# Nanobody mutants against a bacterial plasmid stabilization system protein

Target, a bacterial plasmid stabilization system protein: MNVEFLDIAERELDDAFKYYDGIYKGLGLRFIAELESSIERIKLHPAAWQKASSVTHKCLLNRFPYSIIYQIKGDLLLVVAIASSHQRPNYWTNRTSS

Starting nanobody and first reference, numbered sequentially: EVQLLESGGGEVQPGGSLRLSCAASGFTYRNPLESWYRQAPGKQREWVSIIKLLIRDLYAESVKGRFTISRDNAKNTLYLQMSSLRAEDTAVYYCARFVRSDDGSDDEWGTIYWGQGTLVTVKP

The two are predicted to dock like this:
């Protein structure tokens, strides 16, 4: 299964990394490591995670208040958002296609 | 015993190239998250590049198009190929490796190891 990020989701990832690594160096690395581990778990059972909309799923990270919002498109896992829990719910809904 | 050893630093003229290496020893786990950081005189340490397993490598905006991160798994060595070097690239360069806990859990909260650094000086 191939993984791709929308450009805006990749920017959200970059911004989260910069935020955490700005608190102290290396914390951003822990964020990236947990994000990658969560994506590997998603790839094992892509449809098993909680739905976030009719076409998306949500995987909450364990140690960071962030969720991976993704869509399954055949053999593609498309990450549409790296969503902070402090953001408005469903702010990313305009990013999905059916 | 876990160890990260940077090498390849030195003096170079503007526009020149260097390749930094970070040899890892004592690590037994696959797929570590690896990165380069740098610290210029009088500044805080900043990230430069991160090699990722699932998505493309990340680069700081100031080095995009000039620096390339890569890894040789057989040698357990991380590289940073630097080209078109500028005075602002003068810094001590550190590699960092994130290693997950080895207690058999899926716990993502592991240990970050840092190398001792290698100095890169871009001279006029």
């Amino acid at each position: 299964m191939n993984v791709e990020f929308l450009d805006i989701a990749e920017r959200e990832l970059d911004d989260a990394f910069k935020y955490y690594d700005g608190i102290y160096k290396g914390l951003g690395l822990r964020f990236i490591a947990e994000l990658e581990s969560s994506i590997e778990r998603i790839k094992l059972h892509p449809a098993a995670w909680q739905k976030a909309s009719s076409v998306t799923h949500k995987c909450l990270l364990n140690r960071f208040p962030y969720s991976i919002i993704y869509q399954i498109k055949g053999d593609l896992l498309l990450v549409v958002a790296i969503a902070s829990s402090h953001q408005r719910p469903n702010y990313w809904t305009n990013r999905t296609s059916s | 015993e876990v160890q990260l050893l940077e090498s390849g630093g030195g003096e170079v003229q503007p526009g020149g190239s260097l390749r930094l290496s970070c040899a890892a020893s004592g690590f037994t786990y696959r797929n570590p998250l690896e990165s380069w950081y740098r610290q210029a005189p009088g500044k805080q340490r900043e990230w430069v590049s991160i090699i990722k397993l699932l998505i493309r490598d990340l680069y700081a905006e100031s080095v995009k198009g000039r620096f390339t991160i890569s890894r040789d798994n057989a040698k357990n060595t991380l590289y940073l190929q630097m080209s078109s070097l500028r005075a602002e690239d003068t810094a001590v360069y550190y590699c960092a490796r994130f290693v997950r806990s080895d207690d058999g859990s899926d716990d993502e909260w592991g240990t970050i190891y840092w190398g001792q650094g290698t100095l890169v000086t871009v001279k006029p």

All structures and effects are computed rather than measured, and each verdict compares predicted interfaces.

## CDR3 positions 107 to 109

The predicted effect of D107W on binding is neutral. Neither aspartate nor tryptophan holds a steady contact with the target, so the larger side chain apparently finds nothing to grip.

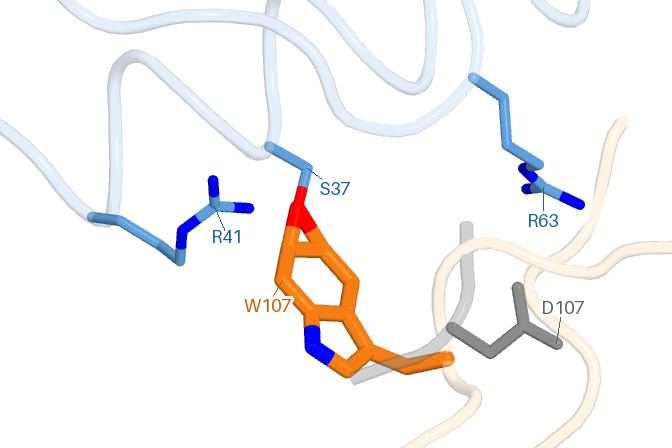
D107W, with the old side chain in gray, the new one in orange, and target Ser37, Arg41 and Arg63 in blue. In every panel, a dashed line is a polar contact in that particular model; the text goes by what most predictions agree on, which may be fewer bonds.

E108L versus the reference is a tie in predicted binding. The glutamate pairs with target Arg41 and hydrogen-bonds to Asn62, but also lies against the like-charged Glu34. Leucine only grazes target Arg63, so the lost attraction and the relieved repulsion may cancel.

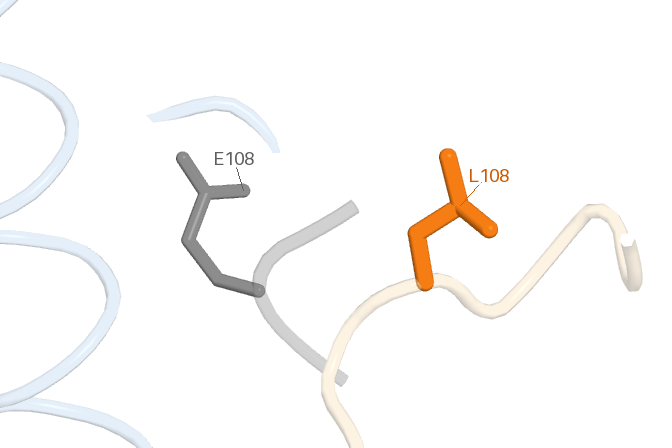
E108L, with the old binder overlaid on the new pose.

Against the reference, W109S likely ties on binding. The tryptophan rests on target Arg30, Arg63 and Phe64, while serine just reaches the two arginines. Despite its breadth, this packing seems to contribute little.

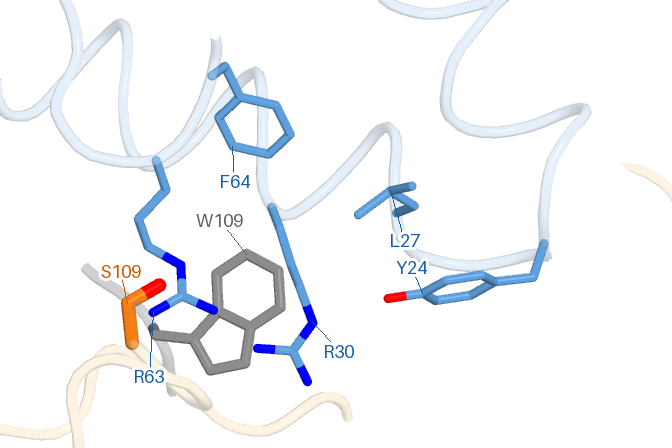
W109S beside target Arg30, Arg63 and Phe64.

## CDR2 and the flanks of CDR3

The binding outlook for K52Q/R100I is likely negative. In CDR2, Gln52 keeps the lysine's contact with target Ile32. In CDR3, Ile100 settles on target Ala33, whereas the arginine brushed Ser37. Binder Tyr37 and Leu58 lose their packing against target Lys25 and Asp14, respectively. Two positive charges go at once, and this mutant cannot show which mutation is costly.

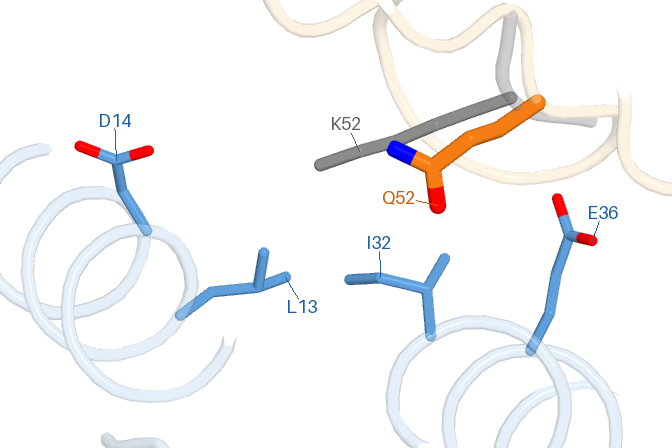
K52Q among target Leu13, Asp14, Ile32 and Glu36.

R100N, placed in the reference, seems inconsequential for predicted binding. Asparagine gives up the faint contact with target Ser37, while the backbones of binder Asp106 and Glu108 gain hydrogen bonds to target Arg63. The charge at position 100 appears dispensable.

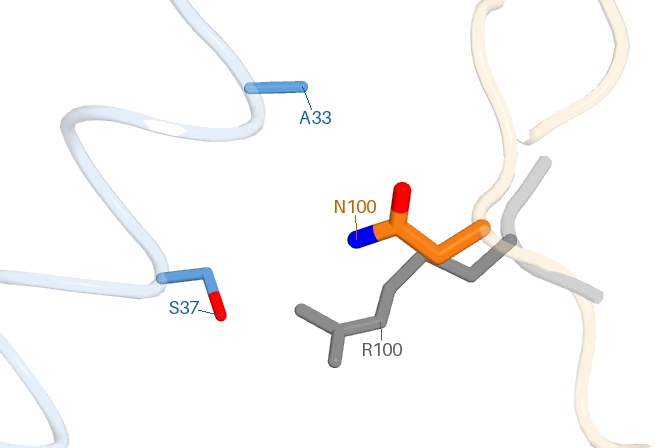
R100N near target Ala33 and Ser37.

The modelled effect of I55R/G110P on binding is detrimental. In CDR2, Arg55 trades packing against target Phe5 for a hydrogen bond to its backbone and salt bridges with Glu4 and Glu10. In CDR3, proline, which has no amide hydrogen, loses the glycine's backbone bond to target Arg30. The pose shifts: binder Leu53 loses its backbone bond to target Glu36, and binder Leu54 leaves target Glu36 and Ile39. That displacement may outweigh the new salt bridges, though neither mutation can be blamed alone.

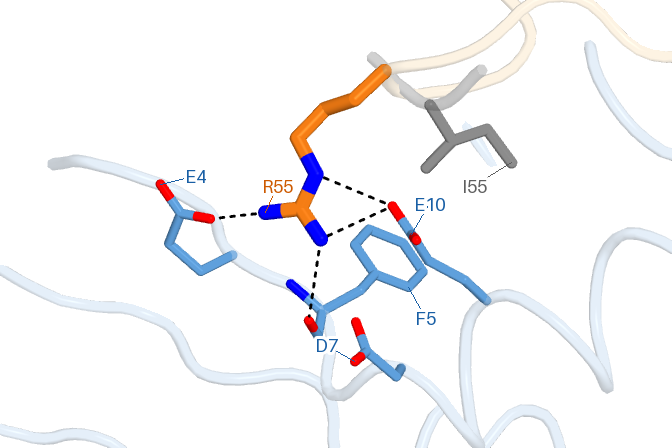
I55R with target Glu4, Phe5 and Glu10, the old binder overlaid on the new pose.

Between R100Y and the reference, predicted binding is even. The tyrosine skims target Ala33, Glu34 and Ser37, apparently adding little to the arginine's marginal contact. The starting design is still the reference.

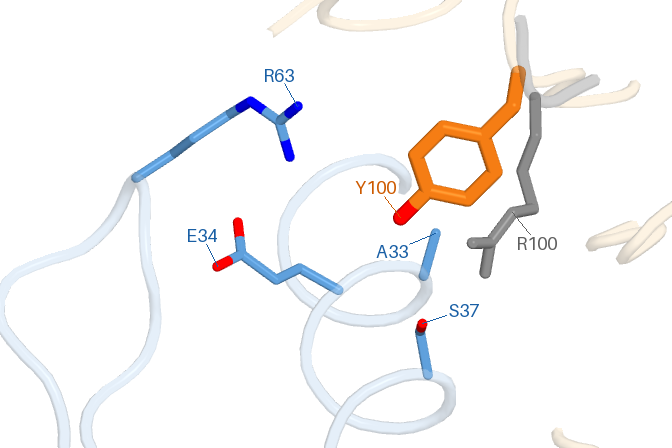
R100Y near target Ala33, Glu34 and Ser37.

Against the reference, L54F likely wins on binding by a large margin, and it is carried forward. This CDR2 residue keeps its contacts with the target helix at Glu36, Ile39 and Glu40 and now also reaches Val3 on a strand. The larger ring plausibly fills the space between helix and strand, burying more nonpolar surface.

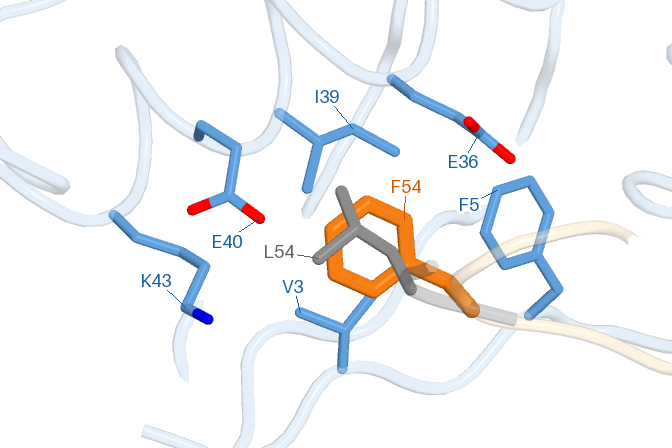
L54F among target Val3, Glu36, Ile39 and Glu40.

For D107Q, the binding outlook is likely neutral. Both side chains only graze target Arg63, which again suggests that this CDR3 position is peripheral.

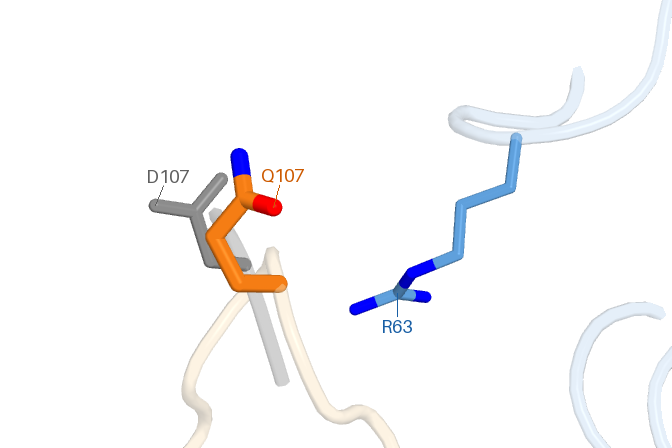
D107Q beside target Arg63.

## Around target Leu29 and Ile32

S35Q/K52T appears strongly unfavorable to predicted binding. In CDR1, Gln35 presses against target Leu29, which the serine hardly reached. In the current reference, binder Lys52 forms a salt bridge with target Asp14 and lies against Ile32; the short, neutral threonine loses the bridge and most of that packing. The binder's framework Tyr37 also loses its hydrogen bond to target Asp21. Either polar loss could matter, and the mutations are not separated.

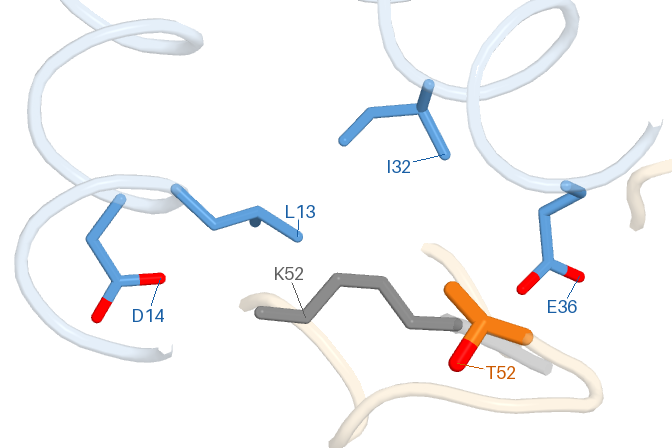
K52T among target Leu13, Asp14, Ile32 and Glu36.

The computed effect of K52R on binding is favorable, and it joins L54F in the reference. Arginine keeps both the salt bridge to target Asp14 and the contact with Ile32, while binder Ile55 slips off target Leu13. These contacts do not explain the gain, though the broader guanidinium group may meet the carboxylate with better geometry.

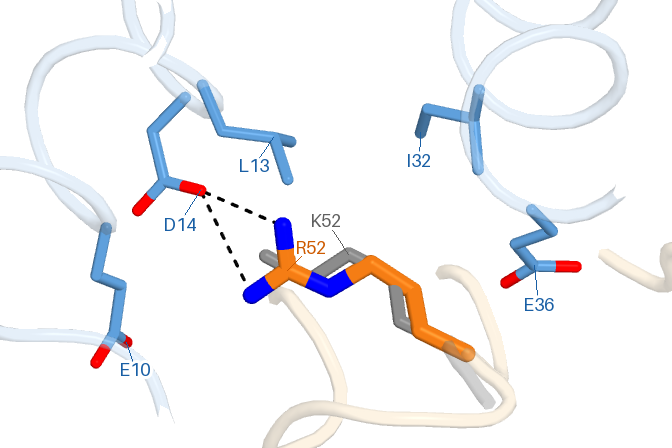
K52R with target Glu10, Asp14, Ile32 and Glu36.

## Target Phe5 and Arg30

In I55M/I112H versus the reference, the predicted binding advantage goes to the reference. Met55 adds target Leu13 to the isoleucine's contacts with Phe5 and Glu10. In CDR3, His112 stays on target Gly26 and Arg30, adds Leu29 and hydrogen-bonds to the Gly26 backbone. Binder Arg52, however, comes off target Ile32. The mostly richer contacts leave the decline unexplained.

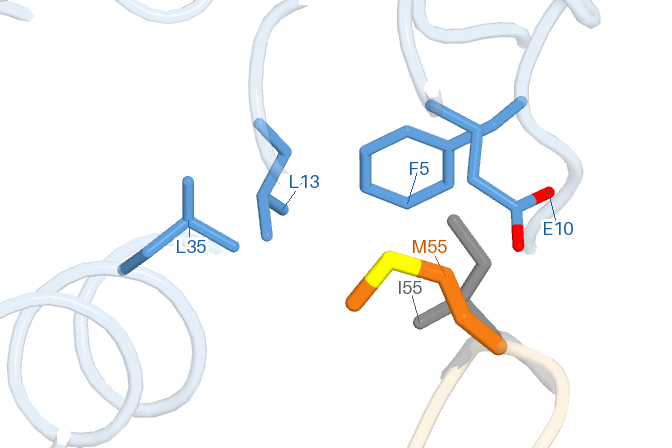
I55M beside target Phe5, Glu10 and Leu13.

Against the reference, F98D likely loses on binding. This CDR3 phenylalanine covers target Arg30 and Ala33. Aspartate forms a salt bridge with Arg30 and touches Leu29 but leaves Ala33, and binder Tyr37 and Trp47 lose contact with target Leu29 and Lys18, respectively. A charge pair seems a poor substitute for the ring's nonpolar surface.

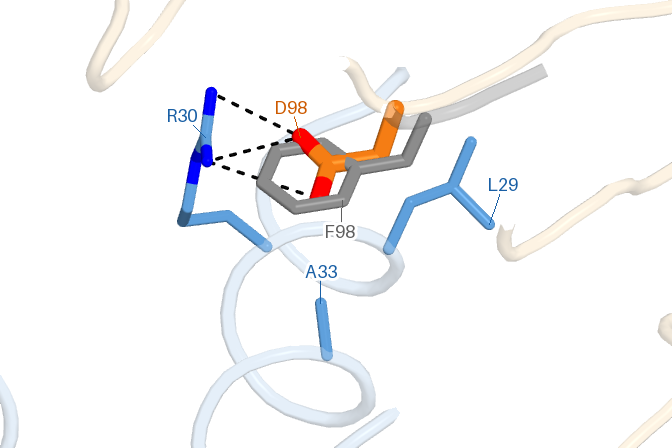
F98D against target Leu29, Arg30 and Ala33.

I55E/F98V has a likely negative binding outlook. Glu55 hydrogen-bonds to the backbone of target Phe5 but puts its charge next to Glu10. Val98 contacts target Leu29 and Arg30 and, like aspartate, misses Ala33. Binder Ile50 and Arg52 both lose target Ile32. Repulsion and thinner packing are both plausible causes.

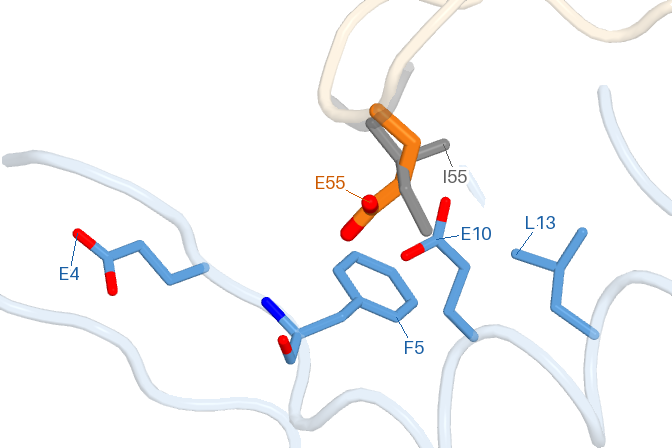
I55E among target Glu4, Phe5, Glu10 and Leu13.

E108M seems to make no difference to predicted binding. The glutamate's salt bridge, here with target Arg63, gives way to a hydrogen bond from the methionine backbone to target Arg30. As with leucine, removing this charge has no evident cost.

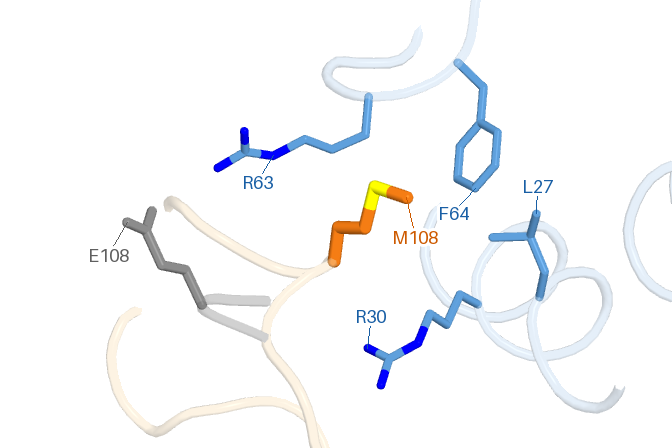
E108M near target Arg30, Arg63 and Phe64, the old binder overlaid on the new pose.

## CDR1 and CDR2 along the target helices

The predicted effect of I50F/L53Q on binding is severely detrimental. Phe50 meets the same target residues as the isoleucine: Phe17, Leu29 and Ile32. Gln53 keeps the backbone bond to target Glu36 and adds a hydrogen bond to Glu40. Around them, binder Tyr37, Trp47 and Arg52 lose packing against target Leu29, Lys18 and Ile32, respectively. The ring may crowd an already filled site, although I50F is never tested alone.

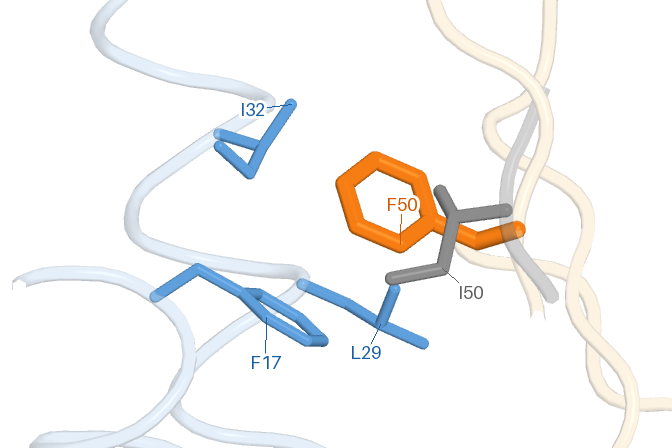
I50F against target Phe17, Leu29 and Ile32.

L53K/R56K versus the reference ends in a tie for modelled binding. Lys53 retains the backbone bond and packing with target Glu36 and adds a salt bridge to Glu40. Lys56 reproduces the arginine's pairing with target Glu10. The pair brings no net gain, so the reference remains L54F/K52R.

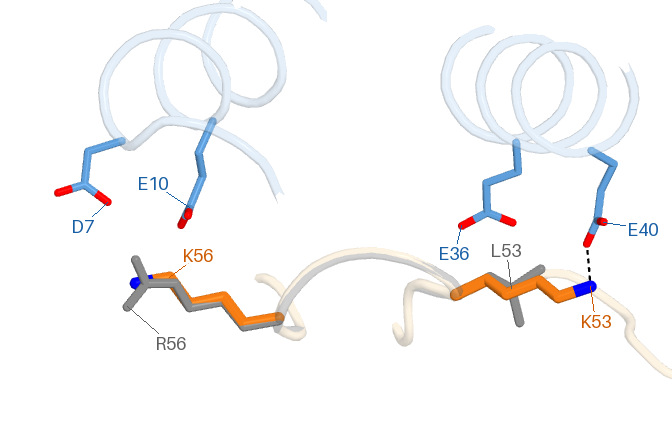
L53K/R56K with target Glu10, Glu36 and Glu40.

Against the reference, L33V/L58Y likely wins on binding, and both mutations are kept. In CDR1, the smaller Val33 preserves the contacts with target Leu29, Ile32 and Ala33. In CDR2, Tyr58 stays on target Asp14 and Phe17 and extends to Lys18, adding packing and a hydrogen bond as binder Trp47 lets go of that lysine. Binder Ser35 replaces Tyr37 against target Leu29, and binder Ile55 regains target Leu13. The tyrosine's reach is a plausible explanation, but the credit belongs to the pair.

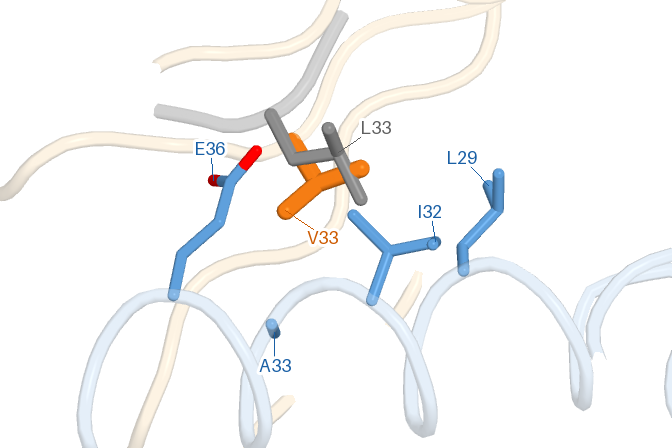
L33V beside target Leu29, Ile32 and Ala33.

## The interface as a whole

The best design carries L33V/K52R/L54F/L58Y and is predicted, with a confidently modelled interface, to bind far better than the start: EVQLLESGGGEVQPGGSLRLSCAASGFTYRNPVESWYRQAPGKQREWVSIIRLFIRDYYAESVKGRFTISRDNAKNTLYLQMSSLRAEDTAVYYCARFVRSDDGSDDEWGTIYWGQGTLVTVKP

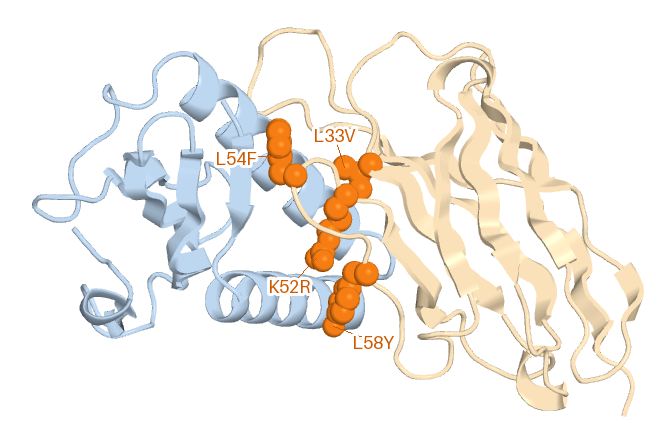
The final complex, with the target in pale blue, the binder in pale orange and the side chains of L33V/K52R/L54F/L58Y as orange spheres.

The predictions favor an interface carried mainly by CDR2. The clearest preferences, each isolated by a single mutation, are phenylalanine over leucine at binder position 54, between target Val3 and Ile39; arginine over lysine at 52, facing target Asp14; and, in CDR3, phenylalanine over aspartate at 98, across target Arg30 and Ala33.

Paired mutations more tentatively favor compact aliphatic residues at binder positions 33 and 50 against target Leu29 and Ile32, isoleucine at 55 against target Phe5, and tyrosine at 58 reaching target Lys18. The best design also retains a positive residue at 56 for target Glu10, and hydrogen bonds from binder Tyr37 to target Asp21 and from the position 53 backbone to target Glu36.

The predictions caution against charge at binder position 55, neutral residues at 52, added bulk at 35 or 50, proline at 110 and the I55M/I112H combination, though all of this evidence comes from double mutants. Positions 100 and 107 to 109 tolerate every single mutation tried, without benefit. New salt bridges or hydrogen bonds tend not to pay when they come at the expense of packing in the hydrophobic center.